# Shaping a nanobody against General stress protein 16O

How can a binder grip a surface that is partly oily, partly charged and partly bare backbone? This site on General stress protein 16O, from Chloroflexota, combines helices with glycine-containing loops, and a binder must displace its water without leaving polar groups unpartnered. All structures and outcomes here are model predictions, and experiments might show something different.

Target sequence: MAIPFDRLRQALEEERARLKEELARLDARAPEGIGYHDHMADDATDVLDQTTRAALRRHLEIRLQEVEAAIQRMEEGTYGICQACGRPIDIARLKAIPFAALCLECQSKRERG

Starting nanobody: EVQLVESGGGLVQPGGSLRLSCAASGYTLSTYTVGWYRQAPGKGREFVAAISNKGVTNYADSVKGRFTISRDNSKNTVYLQMNSLRAEDTAVYYCAAYDVLELGLAYWGQGTQVTVSS

The predicted pose of the binder on its target:
């Protein structure tokens, strides 16, 4: 069953906006010079908190890059085409992962190799 | 009735050239991404080249520099210019049109034989 291109474009644009907002909220929680942390008692907690925020930031940035690349492919007319093999990406995969750049087979090959 | 018709296949010597055409009837290709695929005996179908509705091209590594895909929307046709042909290019070549507005819809041609032999 086909799905309208506009639905997927809207989903990607909404995800881009959500990711940008989450990154902005993460930046607004900037820790050391402004926060009300108990610096004397929580050195290990501060390190774990910074590590967790850094990991979350990397995850959000990677996802934002993937979403922006998918929107660019829509602008170029190449959306839904596997960037490795050139075959169409299954519509079920695009419904589940609108930013997918590879078909399932090529994604599996990359993960093995 | 919507149809894609490939043409331009044939027998050619190594180093030679052929131009394949993929023409549509019953609809306009201008909003479609069109790709060429090939299948050699005993092998799976592989990607060769594609051109988007905006003119963005993509090529398999094995054909870069030798093949050129183009489109002429006034003739409702997509072309594959194949230069410097090699024996390993021997295959049935198929075009496919993918609807950029209704993802998941694709139309395939019946294929045209390309044989590179001395």
């Amino acid at each position: 069953m086909a799905i309208p291109f506009d639905r997927l474009r809207q989903a990607l644009e909404e995800e881009r906006a959500r990711l940008k907002e989450e990154l902005a909220r993460l930046d607004a929680r900037a820790p050391e010079g402004i926060g009300y942390h108990d610096h004397m008692a929580d050195d290990a907690t501060d390190v774990l908190d910074q590590t967790t925020r850094a990991a979350l930031r990397r995850h959000l940035e990677i996802r934002l890059q993937e979403v922006e690349a998918a929107i660019q492919r829509m602008e170029e007319g190449t959306y839904g085409i596997c960037q490795a093999c050139g075959r169409p990406i299954d519509i079920a995969r695009l419904k589940a992962i609108p930013f997918a750049a590879l078909c399932l087979e090529c994604q599996s090959k990359r993960e093995r190799g | 009735e919507v149809q894609l018709v490939e043409s331009g296949g044939g027998l050619v010597q190594p180093g030679g050239s052929l131009r394949l055409s993929c023409a549509a009837s019953g609809y306009t290709l201008s909003t479609y991404t069109v790709g060429w695929y090939r299948q050699a005996p005993g092998k799976g179908r592989e990607f060769v080249a594609a051109i988007s509705n905006k003119g963005v091209t993509n090529y398999a590594d094995s054909v870069k520099g030798r093949f050129t895909i183009s489109r002429d929307n006034s003739k409702n046709t997509v072309y594959l210019q194949m230069n410097s042909l090699r024996a390993e290019d021997t295959a049935v070549y198929y075009c496919a049109a993918y609807d950029v507005l209704e993802l998941g819809l694709a139309y395939w041609g019946q294929g045209t034989q390309v044989t590179v032999s001395s």

Numbering runs sequentially along each chain and follows no antibody scheme. Each variant is built on the current lead, initially the starting nanobody, and compared with it. Replacements are always in the binder, whose binding loops are CDR1, CDR2 and CDR3.

## CDR2 and CDR3 along the edges of the site

What happens with K54N in CDR2 and L101S in CDR3?

Result: The variant underperforms in silico and cannot be placed reliably on the target. In the lead, K54 lies against target E76 and L101 grazes target F5. Losing a positive charge beside an acid, or a greasy group beside a ring, could each be responsible.

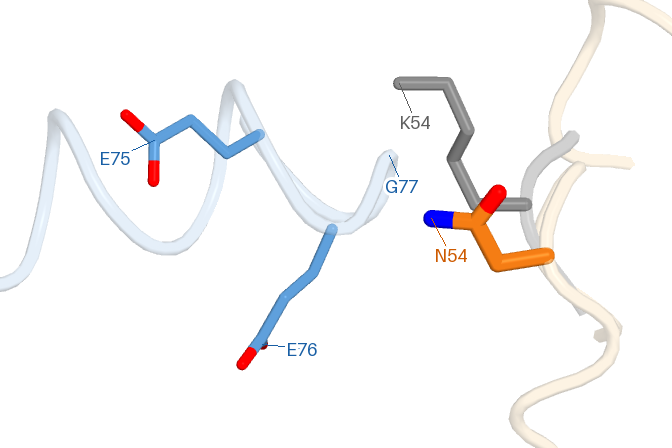
K54N near target E75, E76 and G77, with the old side chain gray, the new one orange and target residues blue, as in all close-ups. Only one of the repeated predictions is pictured each time, with dashes for its possible hydrogen bonds; only those that persist from model to model count as bonds in the text.

How does the CDR3 pair E102L and G104K fare?

Result: It is predicted to boost binding greatly and becomes the current lead. E102 rested against target A2, whereas L102 brushes target P4 and I91. Position 104 makes no lasting contact either way. Elsewhere, binder T33 gains contact with target I81, and binder Y98 gains a hydrogen bond to the backbone of target G80. Leucine plausibly suits these nonpolar neighbours better than glutamate, but lysine may also reshape the loop, so neither earns sole credit.

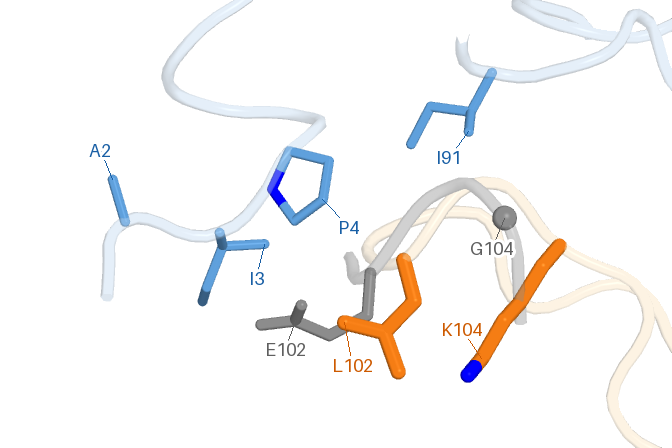
E102L and G104K with target A2, I3, P4 and I91.

What does V56K do in CDR2?

Result: This variant is inferior by the score. Lysine meets target E76 and T78 just as valine does, so the contacts leave the decline unexplained. A positive charge near an acid brings no automatic gain.

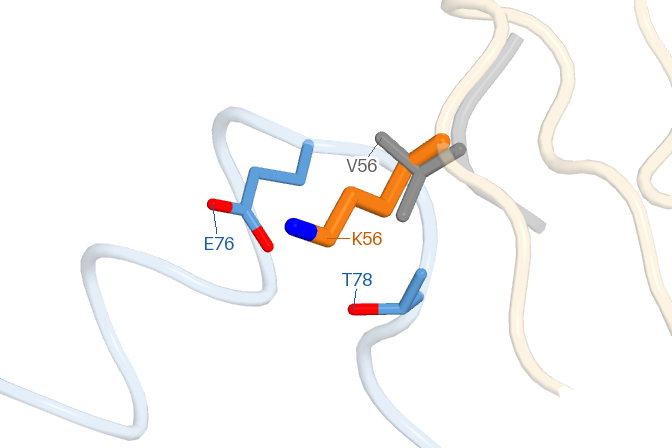
V56K beside target E76 and T78.

What follows from L102M with L103N in CDR3?

Result: Predicted binding diminishes sharply, and the position of the nanobody becomes uncertain. The lead's L103 sits against target P4 and Y79, while L102 makes only glancing contact. A polar amide at that nonpolar spot is the likelier culprit, though the two replacements are not separated.

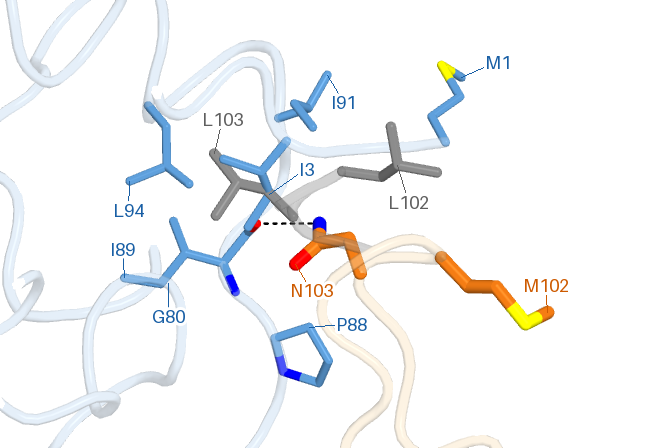
L103N and L102M with target M1, I3, G80, P88, I89, I91 and L94.

How does L105V affect CDR3?

Result: The variant outperforms in silico and takes over as the current lead, which now carries E102L, G104K and L105V. Both leucine and valine only skim target P88, so no new contact at this position explains the gain. The shorter, branched side chain may help set the loop's shape.

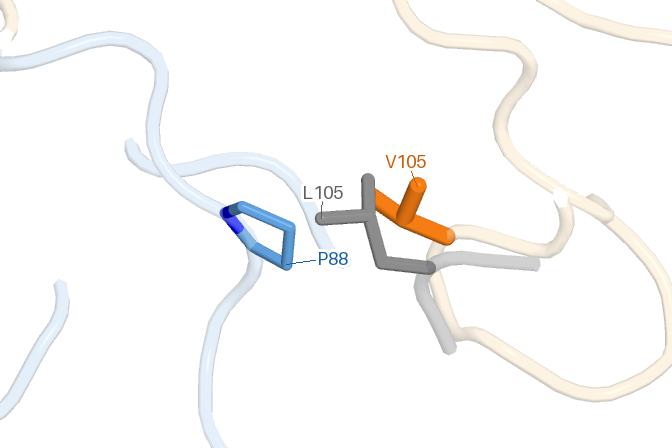
L105V beside target P88.

What about V56A in CDR2 together with L102V in CDR3?

Result: The pair is predicted to diminish binding. Alanine hardly reaches target E76 and T78, which valine covered, while V102 keeps the faint contact with target P4 and I91. Binder V100 also loses its contact with target G77. Thinner packing at 56 is a plausible cause, but position 102 may contribute.

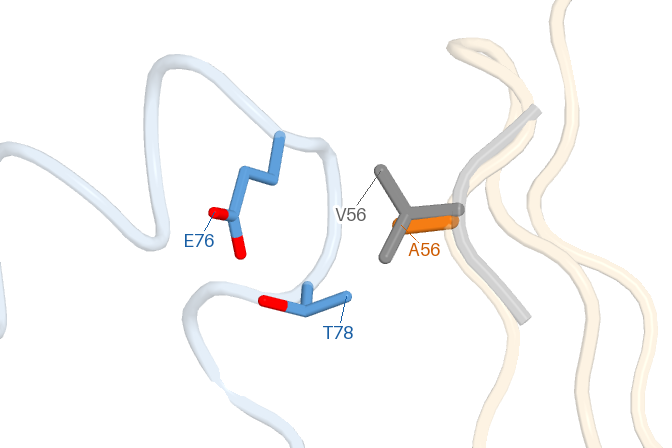
V56A beside target E76 and T78.

## CDR3 and the target loop from Y79 to P88

What is the effect of Y98I in CDR3?

Result: The variant is far inferior by the score. In the current lead, Y98 lies across target I81 and P88, and its hydrogen bond now goes to the backbone of target Y79. Isoleucine keeps only P88, and binder V100 leaves target G77. New contacts from binder L103 to target I91 and binder V105 to target P88 do not compensate. The position appears to need tyrosine's reach and hydroxyl group.

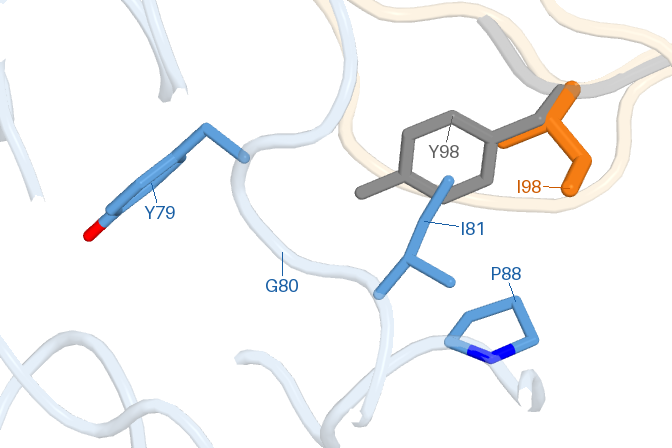
Y98I with target Y79, G80, I81 and P88.

How do Y98L and L103A perform together?

Result: They underperform badly in silico, with no dependable placement on the target. Leucine lacks the hydroxyl that can bond to the backbone of target Y79, and alanine offers little surface to target P4 and Y79. Two supports are probably weakened at once.

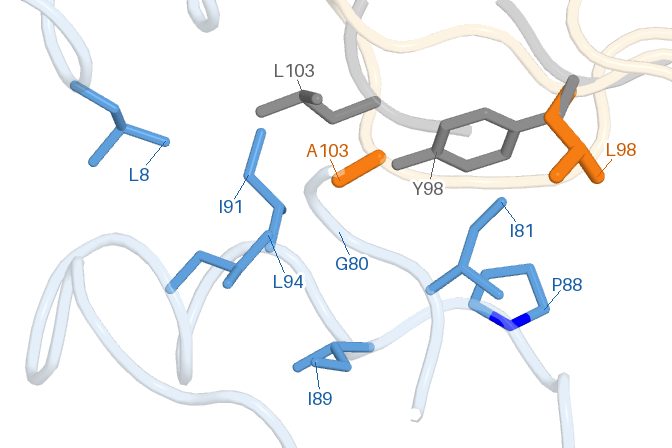
L103A and Y98L, laid onto the earlier design's pose, with target L8, G80, I81, P88, I89, I91 and L94.

## CDR2 and the target stretch from E76 to T78

What comes of S52E in CDR2?

Result: Predicted binding falls steeply, and no trustworthy complex emerges. The lead's S52 hydrogen-bonds to the backbone of target E76 and nestles against target G77. Glutamate is longer, cannot normally donate a hydrogen bond and brings negative charge toward an acid, any of which could disrupt the fit.

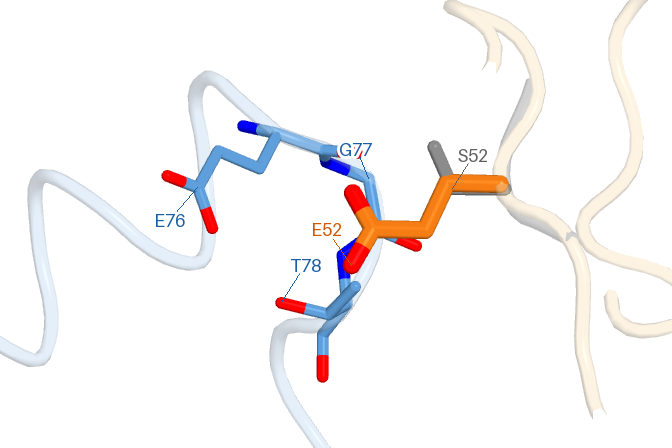
S52E, laid onto the earlier design's pose, with target E76, G77 and T78.

What do N53Y in CDR2 and L102Y in CDR3 achieve?

Result: The variant is inferior by the score. N53 only grazed target E76 and G77, whereas Y53 presses against G77. Y102 makes firmer contact with target P4 but no longer reaches target I91, and binder V100 loses target G77. The rings may gain their contacts by displacing other parts of the binder.

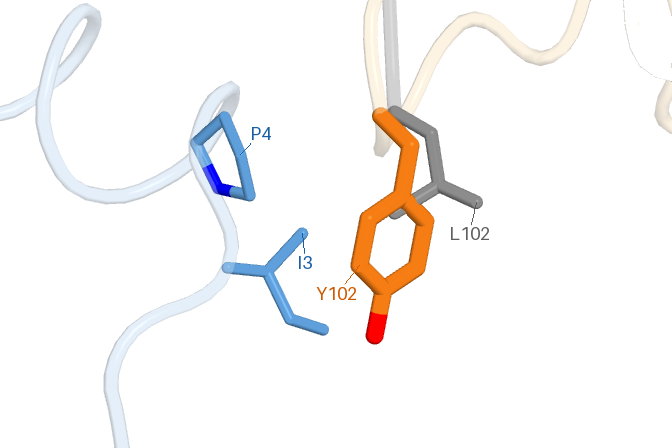
L102Y beside target I3 and P4.

What happens with S52G?

Result: This replacement is predicted to diminish binding greatly. Glycine gives up the hydrogen bond to target E76 and scarcely meets target G77, which binder V100 also leaves. A new bond from binder K54 to the backbone of target E75 does not make up the difference. Serine's small side chain seems to do real work.

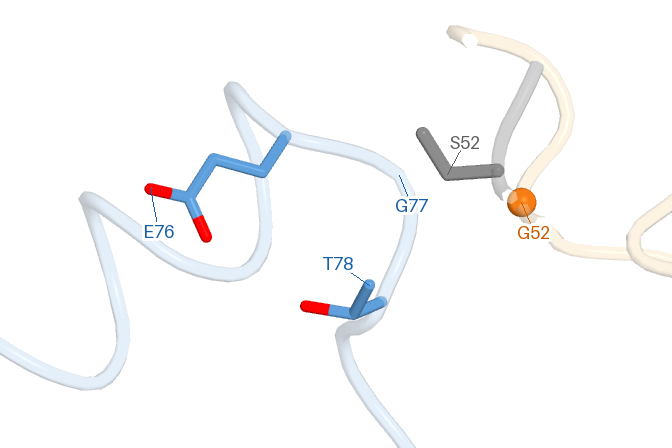
S52G with target E76, G77 and T78.

How does V56W compare with the lead?

Result: It underperforms in silico. Tryptophan keeps contact with target E76 but loses target T78. Since lysine also falls short, as does the variant containing alanine, valine's compact, branched shape may be what suits this spot.

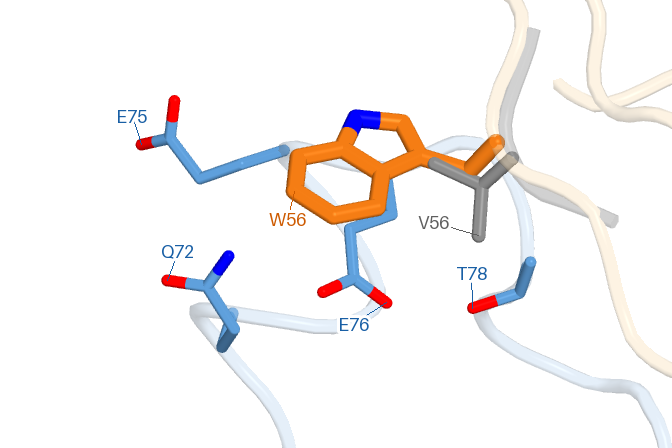
V56W with target Q72, E75, E76 and T78.

Where does combining S52E with Y98D lead?

Result: The variant is far inferior by the score, and its binding position is unresolved. Both replacements put acids where hydroxyl-bearing residues bonded to the target backbone, at E76 and Y79. Because S52E alone already causes such a loss, the cost of Y98D cannot be judged.

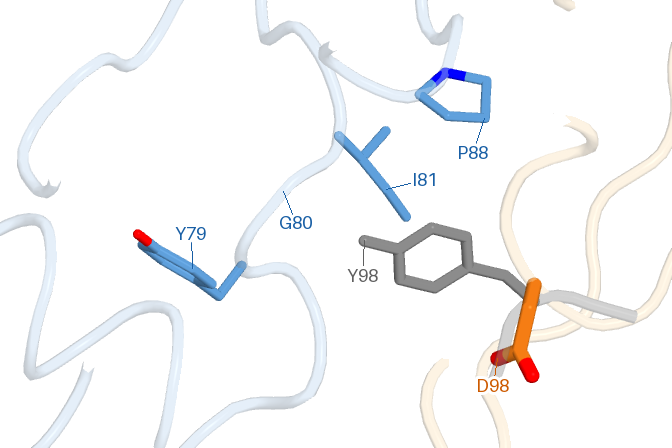
Y98D, laid onto the earlier design's pose, with target Y79, G80, I81 and P88.

## The three CDRs across the site

What does L103D do in CDR3?

Result: A large drop in binding is predicted, with no reliable arrangement of the complex. Aspartate would give up favorable contacts with water to sit where leucine meets target P4 and Y79. This single replacement supports a need for nonpolar bulk, consistent with the variants containing asparagine or alanine here.

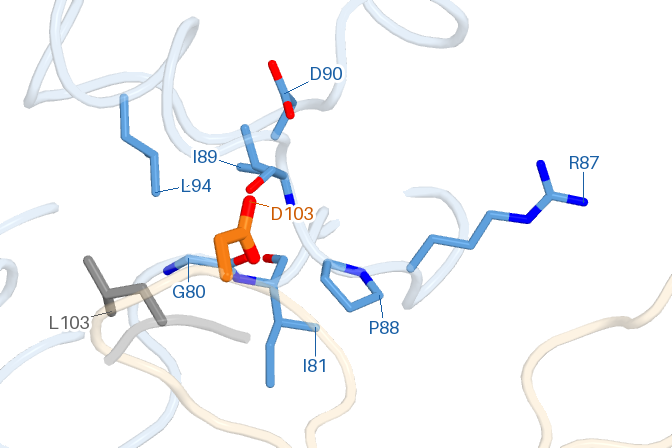
L103D, laid onto the earlier design's pose, with target G80, I81, R87, P88, I89, D90 and L94.

How does S52T fare in CDR2?

Result: It underperforms by a wide margin in silico. Threonine keeps the bond to target E76 and the contact with target G77, and adds target T78. The contacts do not readily explain so large a loss. As with glycine, binder K54 gains a bond to the backbone of target E75 while binder V100 leaves target G77, suggesting that one extra methyl group shifts the fit.

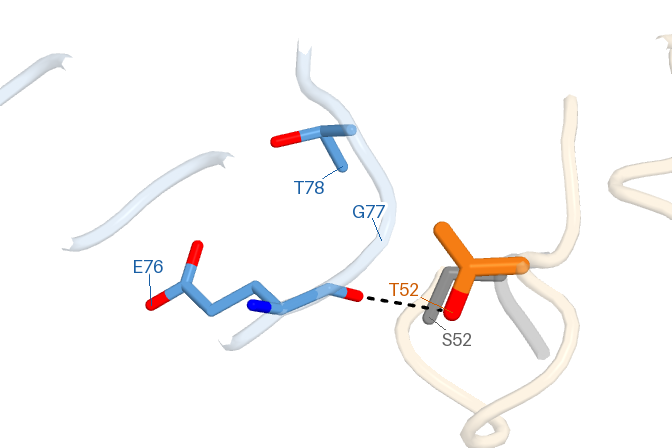
S52T with target E76, G77 and T78.

What does Y98L do on its own?

Result: The variant is far inferior by the score. Leucine retains target I81 but loses target P88 and the bond to target Y79. Binder L103 picks up target I91, and binder V100 loses target G77. Leucine and isoleucine each keep just one of tyrosine's two nonpolar partners, which suggests the ring is needed to span both.

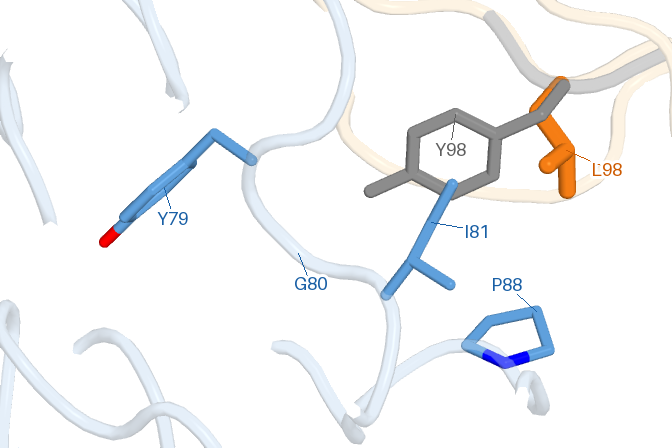
Y98L with target Y79, G80, I81 and P88.

What is the outcome of V100E with L101I in CDR3?

Result: Predicted binding diminishes markedly, and the nanobody finds no convincing position. In the lead, V100 covers target G77, while L101 rests against target F5 and shares a backbone-to-backbone hydrogen bond with it. Glutamate may bury a charge, and isoleucine's branching may disturb the backbone pairing, but their effects cannot be separated.

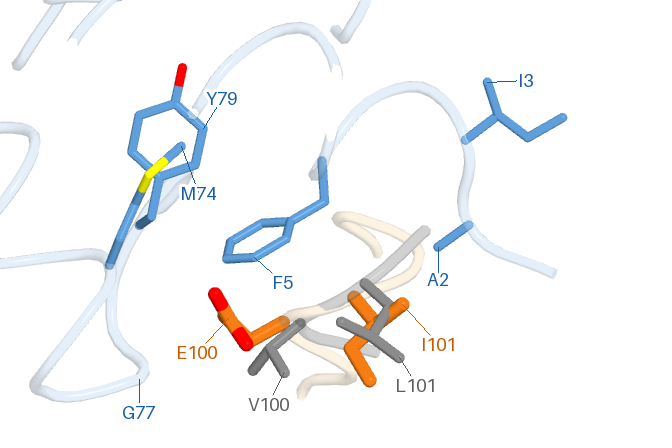
L101I and V100E with target A2, I3, F5, M74, G77 and Y79.

What about T33H in CDR1 with V56Y in CDR2?

Result: The pair strongly underperforms in silico. Histidine contacts target I81 but gives up threonine's hydrogen bond to the backbone of target G77. Y56, like tryptophan, keeps target E76 and loses target T78. Binder Y98 also loses its bond to target Y79, and binder V100 leaves target G77. Either larger side chain could be unsettling its neighbours.

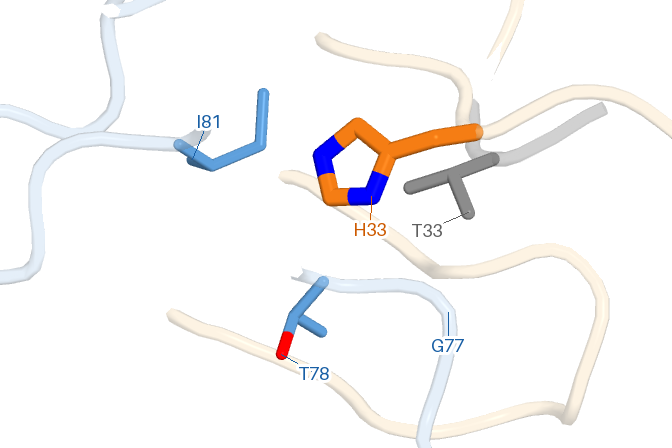
T33H with target G77, T78 and I81.

## What this target wants from a binder

The best design carries E102L, G104K and L105V. It is far superior to the start by the score, and its interface is predicted with confidence.

Final nanobody: EVQLVESGGGLVQPGGSLRLSCAASGYTLSTYTVGWYRQAPGKGREFVAAISNKGVTNYADSVKGRFTISRDNSKNTVYLQMNSLRAEDTAVYYCAAYDVLLLKVAYWGQGTQVTVSS

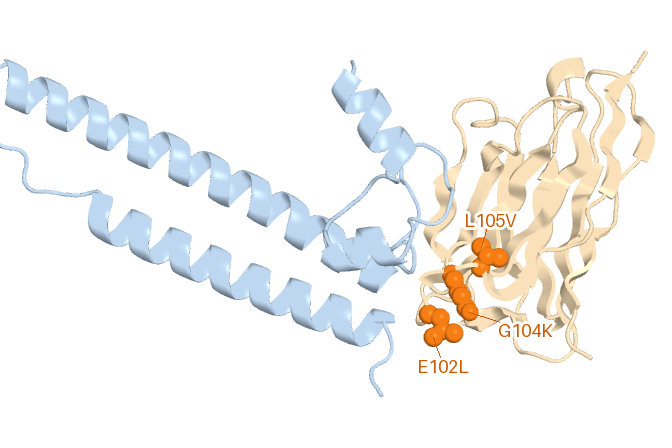
The final complex, with the target pale blue, the binder pale orange and side chains that differ from the start as orange spheres.

The predictions favor a binder that hydrogen-bonds to the target's exposed backbone. Binder S52 bonds to target E76, T33 to target G77, and Y98 to target Y79 while also covering target I81 and P88. Serine at 52 and tyrosine at 98 have the clearest support, since even similar or equally greasy substitutes fare much worse.

Around these bonds, the predictions favor moderately sized nonpolar side chains: binder V56 against target E76 and T78, V100 against target G77, L101 against target F5, and L103 against target P4 and Y79. Binder K54 also lies against target E76. In the framework, Y37, R45 and F47 meet target C85, G86 and R87, though no variant tests them.

The retained gains come from CDR3 positions with little direct contact: leucine at 102 together with lysine at 104, and valine at 105. The predictions argue against acids at 52 or 103, aliphatic substitutes for Y98, and long or bulky side chains at 56, and they show no assured benefit from simply adding contacts.